Side-chain changes in a minibinder designed against PhoU

The target was PhoU, the accessory protein of the phosphate-specific transport system, from Alphaproteobacteria. The sequence used may represent a single domain.

Target sequence: MEKHIVTTYDNDLESLKNNLLEMCVLVEKQLFMSVEILKISNEEKIKKILATENQVNKLELKIREMATNTLSKRQPLADDLRQIIISIKISSIIERIGDHSANIAKRVSQADITPRDYTTDSIFRLGQSVRNIVSLAVNAYSSENEELASSIPVEDKQIDLLYETCFREHIVLMMESYKTIGYLTQMIFISKELERIGDLTKSISKEVLYSLKGKLMKY

Starting sequence of the 67-residue minibinder: SMMQRFLKIVRAVVIRAIEQLETRREAVKGDKKQVASITKSIRKLQRTLKVVDDEIVQFDKEDAAAQ

Modelled complex:
Amino acid sequence: MEKHIVTTYDNDLESLKNNLLEMCVLVEKQLFMSVEILKISNEEKIKKILATENQVNKLELKIREMATNTLSKRQPLADDLRQIIISIKISSIIERIGDHSANIAKRVSQADITPRDYTTDSIFRLGQSVRNIVSLAVNAYSSENEELASSIPVEDKQIDLLYETCFREHIVLMMESYKTIGYLTQMIFISKELERIGDLTKSISKEVLYSLKGKLMKY
Amino acid sequence: SMMQRFLKIVRAVVIRAIEQLETRREAVKGDKKQVASITKSIRKLQRTLKVVDDEIVQFDKEDAAAQ
């Protein structure tokens, strides 16, 4: 009886984590495609990025229902309670990362047909760095790694520097030719979406540390 | 915020470009093709200016709501 109840509860917690990791995989792919279309616009990728929002929203709702059901039918100990709470909070943060990724695709699809010759390496580097920090934040959650989670705010400072460099480069290019202003303005909006994703990874790290500090304080 | 400062800089760049094109349009007013081309460019920049202004307003609303 008691071993069966404990095993069933452990399965509920593991299932919650696995569904959240599935959601992370979808959003990481969504973000990857959103960065790819900055170099080479692709109508099929844009459609796939936008369609992925429905899958991500369904997973967030599923995770919320699973967490609510587990709470209503169990009396989780403090560590398990923290794990359930952060699953709800992190799924919301991941959904917001997906929203920003979709906004990038929407802006690319709405951009005037100005040739992509003006896309700078700096926005692509910013995009790649944001992909990396999202991967690190997801890994910190999945592996319960305090050191990795603690490093995220430092990594985000590098994102802030790339964002400022990207902005300055785009301003210089705008001043060189008025014909590029419309396109480069959209690139600046895209760089803000990327910077917002970087900020959201700090929120993930805080939730991971919240969960881990309960466990760490016990030793 | 840094984005508000950035948007104000973009706005200034757009306004200056419009003013420069208005001056150029007056200077070539005898050339119908150049006048039409410059007018088209001014209209594109005016639409960009509106987008930038809308983003500034939206960003101010978000800051107020966060308080």

The site lay on target helices, where aromatic and aliphatic residues (Y163, F167, I171, M174, M175, Y178, I181, I188 and F189) were accompanied by the charged R107, E164 and K192. The binder addressed it with two helices. All structures and outcomes described here came from computation, and none from an assay.

Each step altered the parent sequence, meaning the best design up to that point, and only improvements were carried forward. Below, residues numbered above 100 belong to the target and all others to the binder.

1. The first step, F6Y's and L45W's helices being the first and second respectively, touched both halves of the interface with F6->Y + L45->W. F6 had rested against target Y163, E164 and F167, and L45 against I181. When these changes were introduced, predicted binding was greatly weakened. The binder could not be placed reliably, so no contacts explained the loss. Either the added hydroxyl or the bulky indole may have been difficult to accommodate.

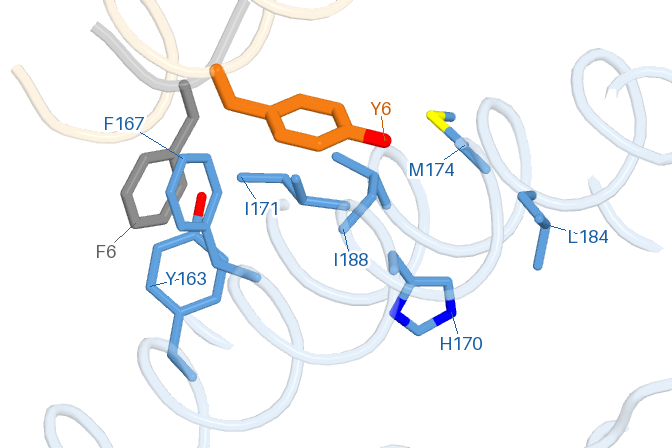
The F6->Y change is shown with the old side chain in gray, the new one in orange and target residues, including Y163, F167 and I171, in blue. Dashes in these pictures mark polar contacts in a single prediction; the text goes by what most predictions agree on, which may be fewer bonds.

2. In M3->D + V51->F, the methionine had contacted target Y163 and K192, and the valine F189. Predicted binding moved in neither direction. D3 formed a hydrogen bond to Y163 and a salt bridge with K192 but lay near the like-charged E195, while F51 only grazed Q186 and F189. Favorable and unfavorable effects may have cancelled.

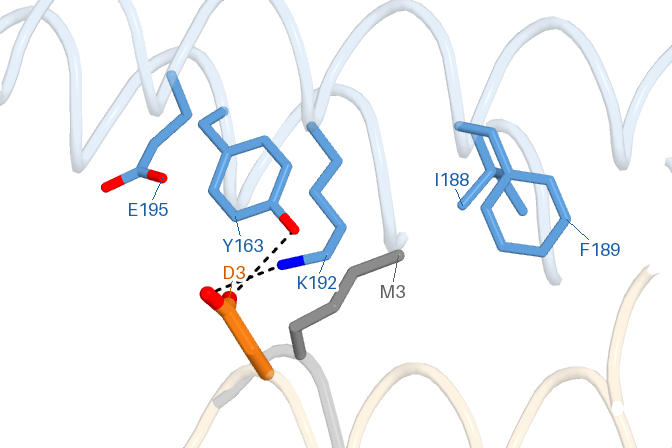
The M3->D change is shown with target Y163, K192 and E195.

3. L45->E placed an acid where leucine had met target I181. This binder was expected to bind far more weakly than the parent sequence, and its position on the target was uncertain. A plausible cause was the cost of stripping water from a carboxylate beside a nonpolar side chain.

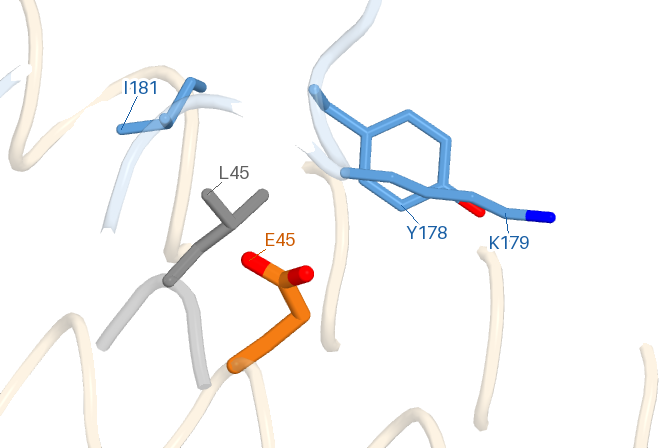
The L45->E change is shown with target Y178, K179 and I181.

4. L21->F + F59->S altered residues that had lain against target Y178 and K192, respectively. With this pair, modelled binding was much weaker. F21 still met Y178, which gained contacts with binder A17 and Q20 and lost that with S41, while S59 made no lasting contact. Either the rearrangement around Y178 or the loss of packing at K192 could have been responsible.

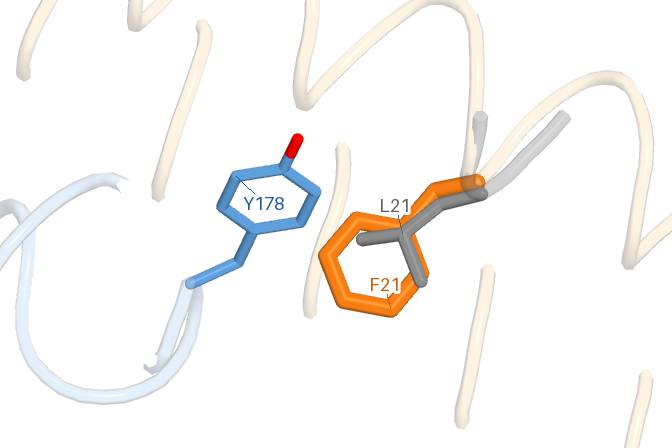
The L21->F change is shown beside target Y178.

5. T48->Q lengthened a residue of the second helix that had sat against target T185. The predicted effect on binding was downward. Q48 lay against G182 instead, suggesting that the compact, branched threonine fitted beside T185 in a way that the longer amide could not reproduce.

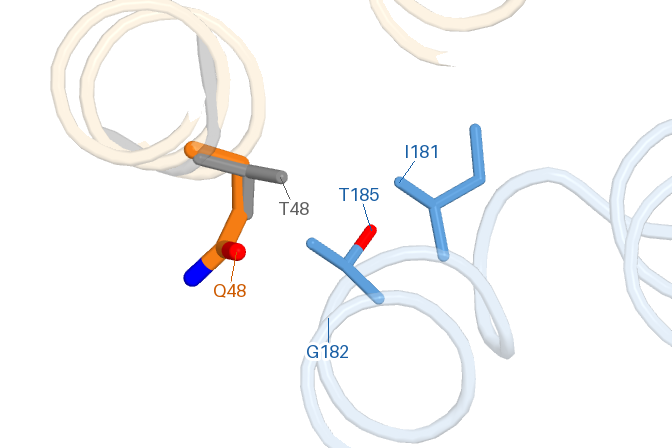
The T48->Q change is shown with target I181, G182 and T185.

6. T48->H + V52->I replaced the same threonine, along with a valine that had only brushed target T185 and F189. This variant was predicted to bind more weakly than the parent sequence. Like glutamine, H48 met G182 in place of T185, and I52 made only marginal contact with T185. New contacts from binder M3, V10 and V14 evidently did not compensate. Loss of the threonine was a likely cause, although a contribution from I52 could not be excluded.

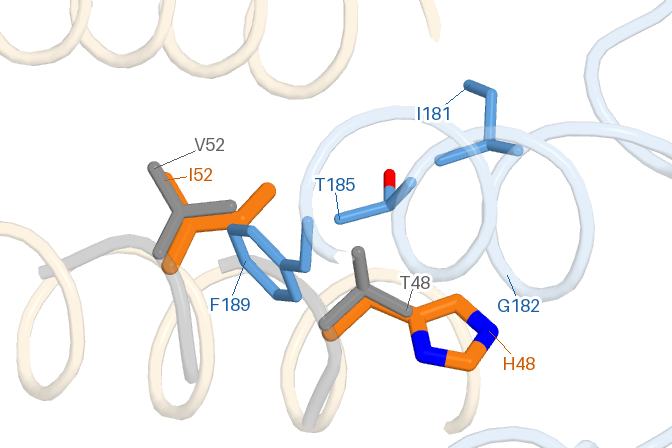
The changes T48->H + V52->I are shown with target G182, T185 and F189.

7. F6->V removed the ring that had contacted target Y163, E164 and F167. When it was introduced, computed binding was essentially unchanged. V6 met F167 and I188, binder M2 and M3 also reached F167, and V10 reached M174, although I9 lost F167. Neighboring side chains apparently made up for the smaller residue.

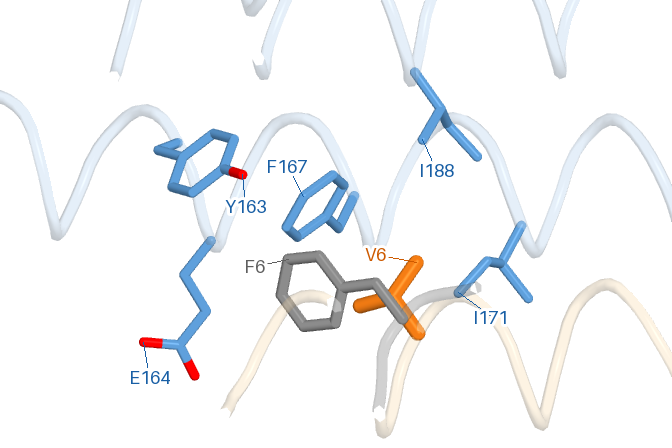
The F6->V change is shown with target Y163, E164, F167 and I188.

8. F6->Y + L45->I added a hydroxyl to that ring and reshaped the side chain facing target I181. Predicted binding showed no clear shift. Y6 retained Y163 and F167 but not E164, and I45 lay against Y178. Because tyrosine was tolerated here, tryptophan became the likelier cause of the loss in step 1, and position 45 appeared to suit a medium-sized aliphatic residue.

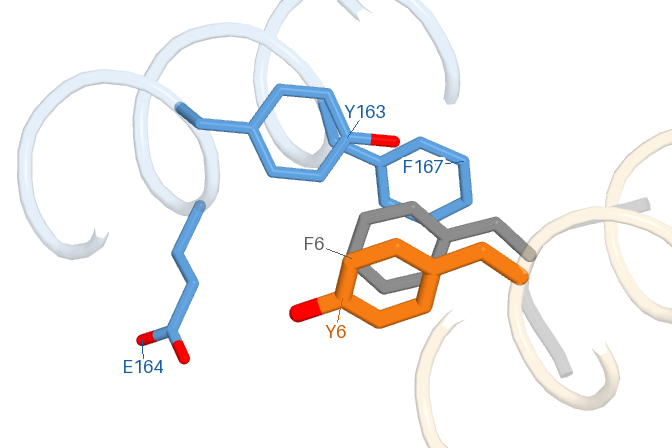
The F6->Y change is shown with target Y163, E164 and F167.

9. L21->M exchanged the leucine on target Y178 for an unbranched hydrophobic residue. The resulting binder was expected to bind less strongly than the parent sequence. M21 still met Y178, so the contacts did not explain the decline, although methionine's greater flexibility may have contributed.

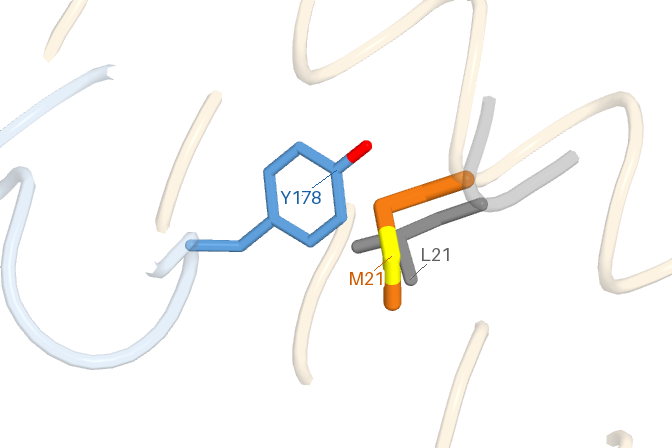
The L21->M change is shown beside target Y178.

10. T48->N put a short amide where threonine had met target T185. On its introduction, predicted binding was weakened. N48 nevertheless stayed against T185 and added a hydrogen bond to it. Together with steps 5 and 6, this suggested that threonine's shape, perhaps its methyl group, mattered more than an additional polar interaction.

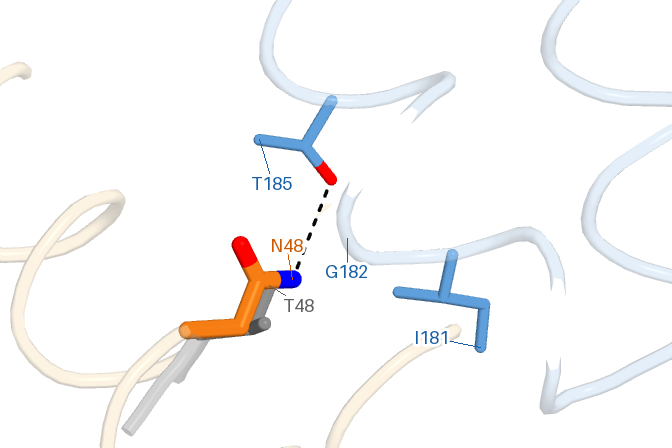
The T48->N change is shown with target I181, G182 and T185.

11. M3->A shortened the first-helix residue that had contacted target Y163 and K192. Predicted binding moved upward, and this variant became the parent sequence. A3 only skimmed Y163, so its contacts did not account for the gain. Alanine favors helices, and it may also have spared the interface the cost of accommodating a long, flexible side chain near K192.

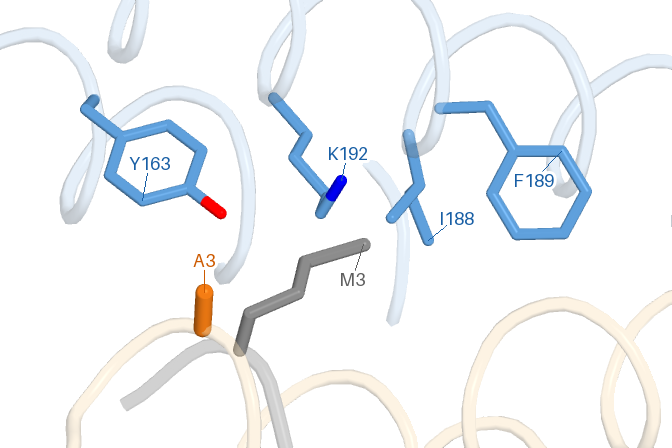
The M3->A change is shown with target Y163, I188, F189 and K192.

12. I9->P replaced a first-helix residue that had lain across target F167 and I171. This binder was predicted to bind more weakly than the new parent sequence. P9 kept only F167, and the contacts of M2 with Y163 and F6 with E164 disappeared, as did a salt bridge between E55 and K192. Proline lacks the backbone hydrogen needed for helical hydrogen bonding and probably distorted the helix.

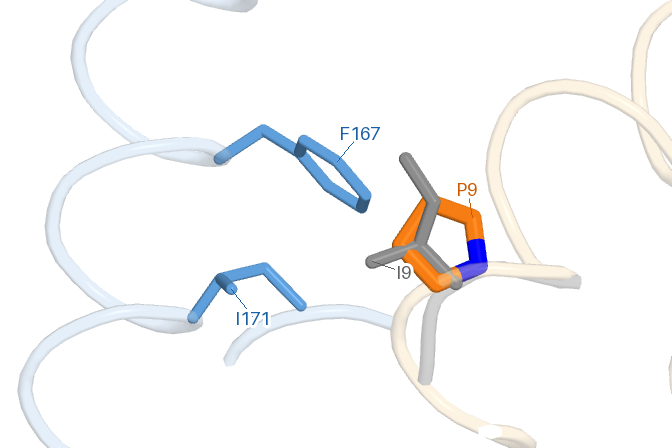
The I9->P change is shown with target F167 and I171.

13. In M2->T + E55->L, the methionine had touched target Y163, while the glutamate had formed salt bridges with R107 and K192 and rested on F189. When both were replaced, modelled binding fell sharply. T2 had no persistent partner, L55 retained only F189, and V10 lost I188. Removing the acid between two positive charges seemed the likelier cause, but neither change was tested alone.

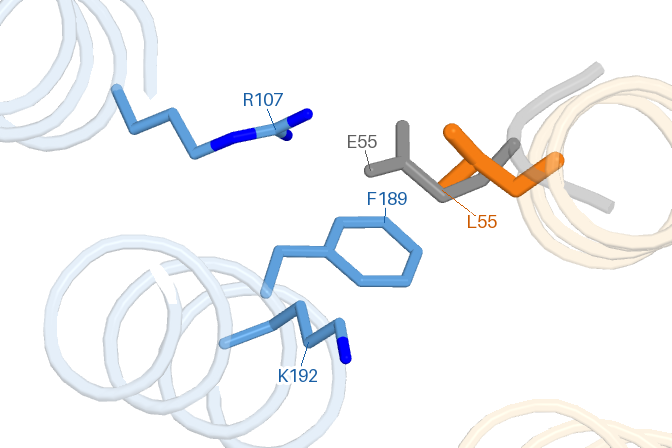
The E55->L change is shown with target R107, F189 and K192.

14. T23->I + S41->A involved a threonine without stable target contact and a serine lying against target Y178. There was no appreciable movement in predicted binding. I23 remained out of regular contact and A41 still met Y178, suggesting that the serine hydroxyl was dispensable.

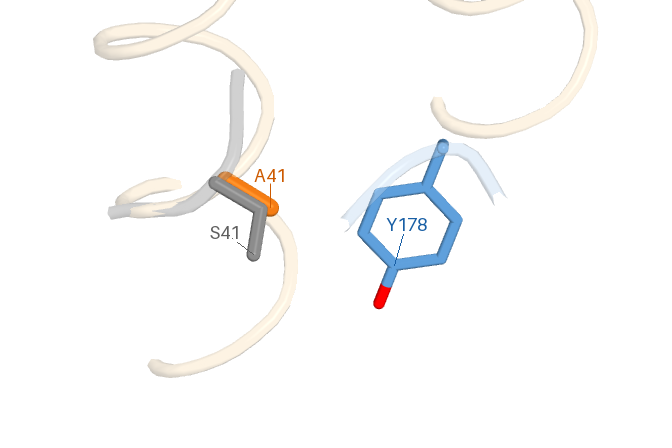
The S41->A change is shown beside target Y178.

15. L7->A + F59->I reduced the side chains that had contacted target F189 and K192, respectively. This binder was predicted to bind more strongly and became the parent sequence, retaining A3. Both new residues kept their predecessors' partners. In addition, M2 reached D160, V52 settled against F189, and V10 exchanged F167 for T185. Smaller nonpolar residues may have let the helices seat more favorably, although the gain could not be assigned to either change.

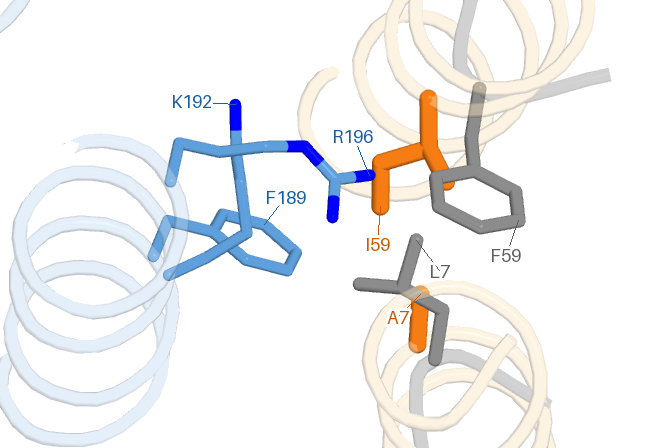
The changes L7->A + F59->I are shown with target F189, K192 and R196.

16. V10->R + V13->R replaced two first-helix valines, one touching target T185 and I188 and the other I171, M174 and M175. With the arginines introduced, predicted binding was greatly weakened, and no dependable arrangement of the complex emerged. Long, charged side chains were probably incompatible with this largely hydrophobic surface at one or both positions.

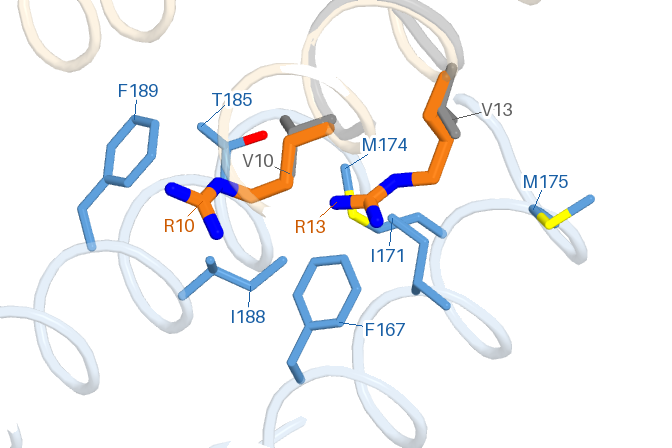
The changes V10->R + V13->R are laid onto the parent's pose, with target I171, M174, M175, T185 and I188.

The best design was that of step 15, carrying M3->A + L7->A + F59->I. It was predicted to bind far more strongly than the starting design, and its interface was modelled with confidence.

Final sequence: SMAQRFAKIVRAVVIRAIEQLETRREAVKGDKKQVASITKSIRKLQRTLKVVDDEIVQIDKEDAAAQ

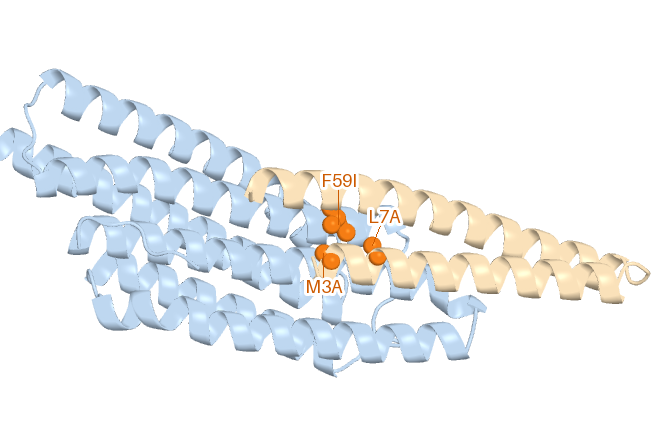
The final complex is shown with the target in pale blue, the binder in pale orange and the side chains that differ from the start as orange spheres.

Overall, the predictions favored a compact nonpolar binder face. On the first helix, F6, I9, V10 and V13 covered the target surface formed by Y163, F167, I171, M174, M175 and I188, with position 6 accepting either a ring or valine. Against target Y178, position 21 favored leucine over methionine. On the second helix, position 45 suited a medium aliphatic residue, threonine at 48 outperformed every alternative tried beside T185, and V51 and V52 rested on F189. Acids complemented the target's basic residues, with E55 bridging to R107 and K192, and the untested E62 and D63 both bridging to R196.

The predicted gains came from smaller side chains: alanine at position 3, and alanine at 7 together with isoleucine at 59. The predictions disfavored glutamate at 45, paired arginines at 10 and 13, and proline at 9. On the less direct evidence of combined changes, they also argued against tryptophan at 45, serine at 59 and removal of the acid at 55.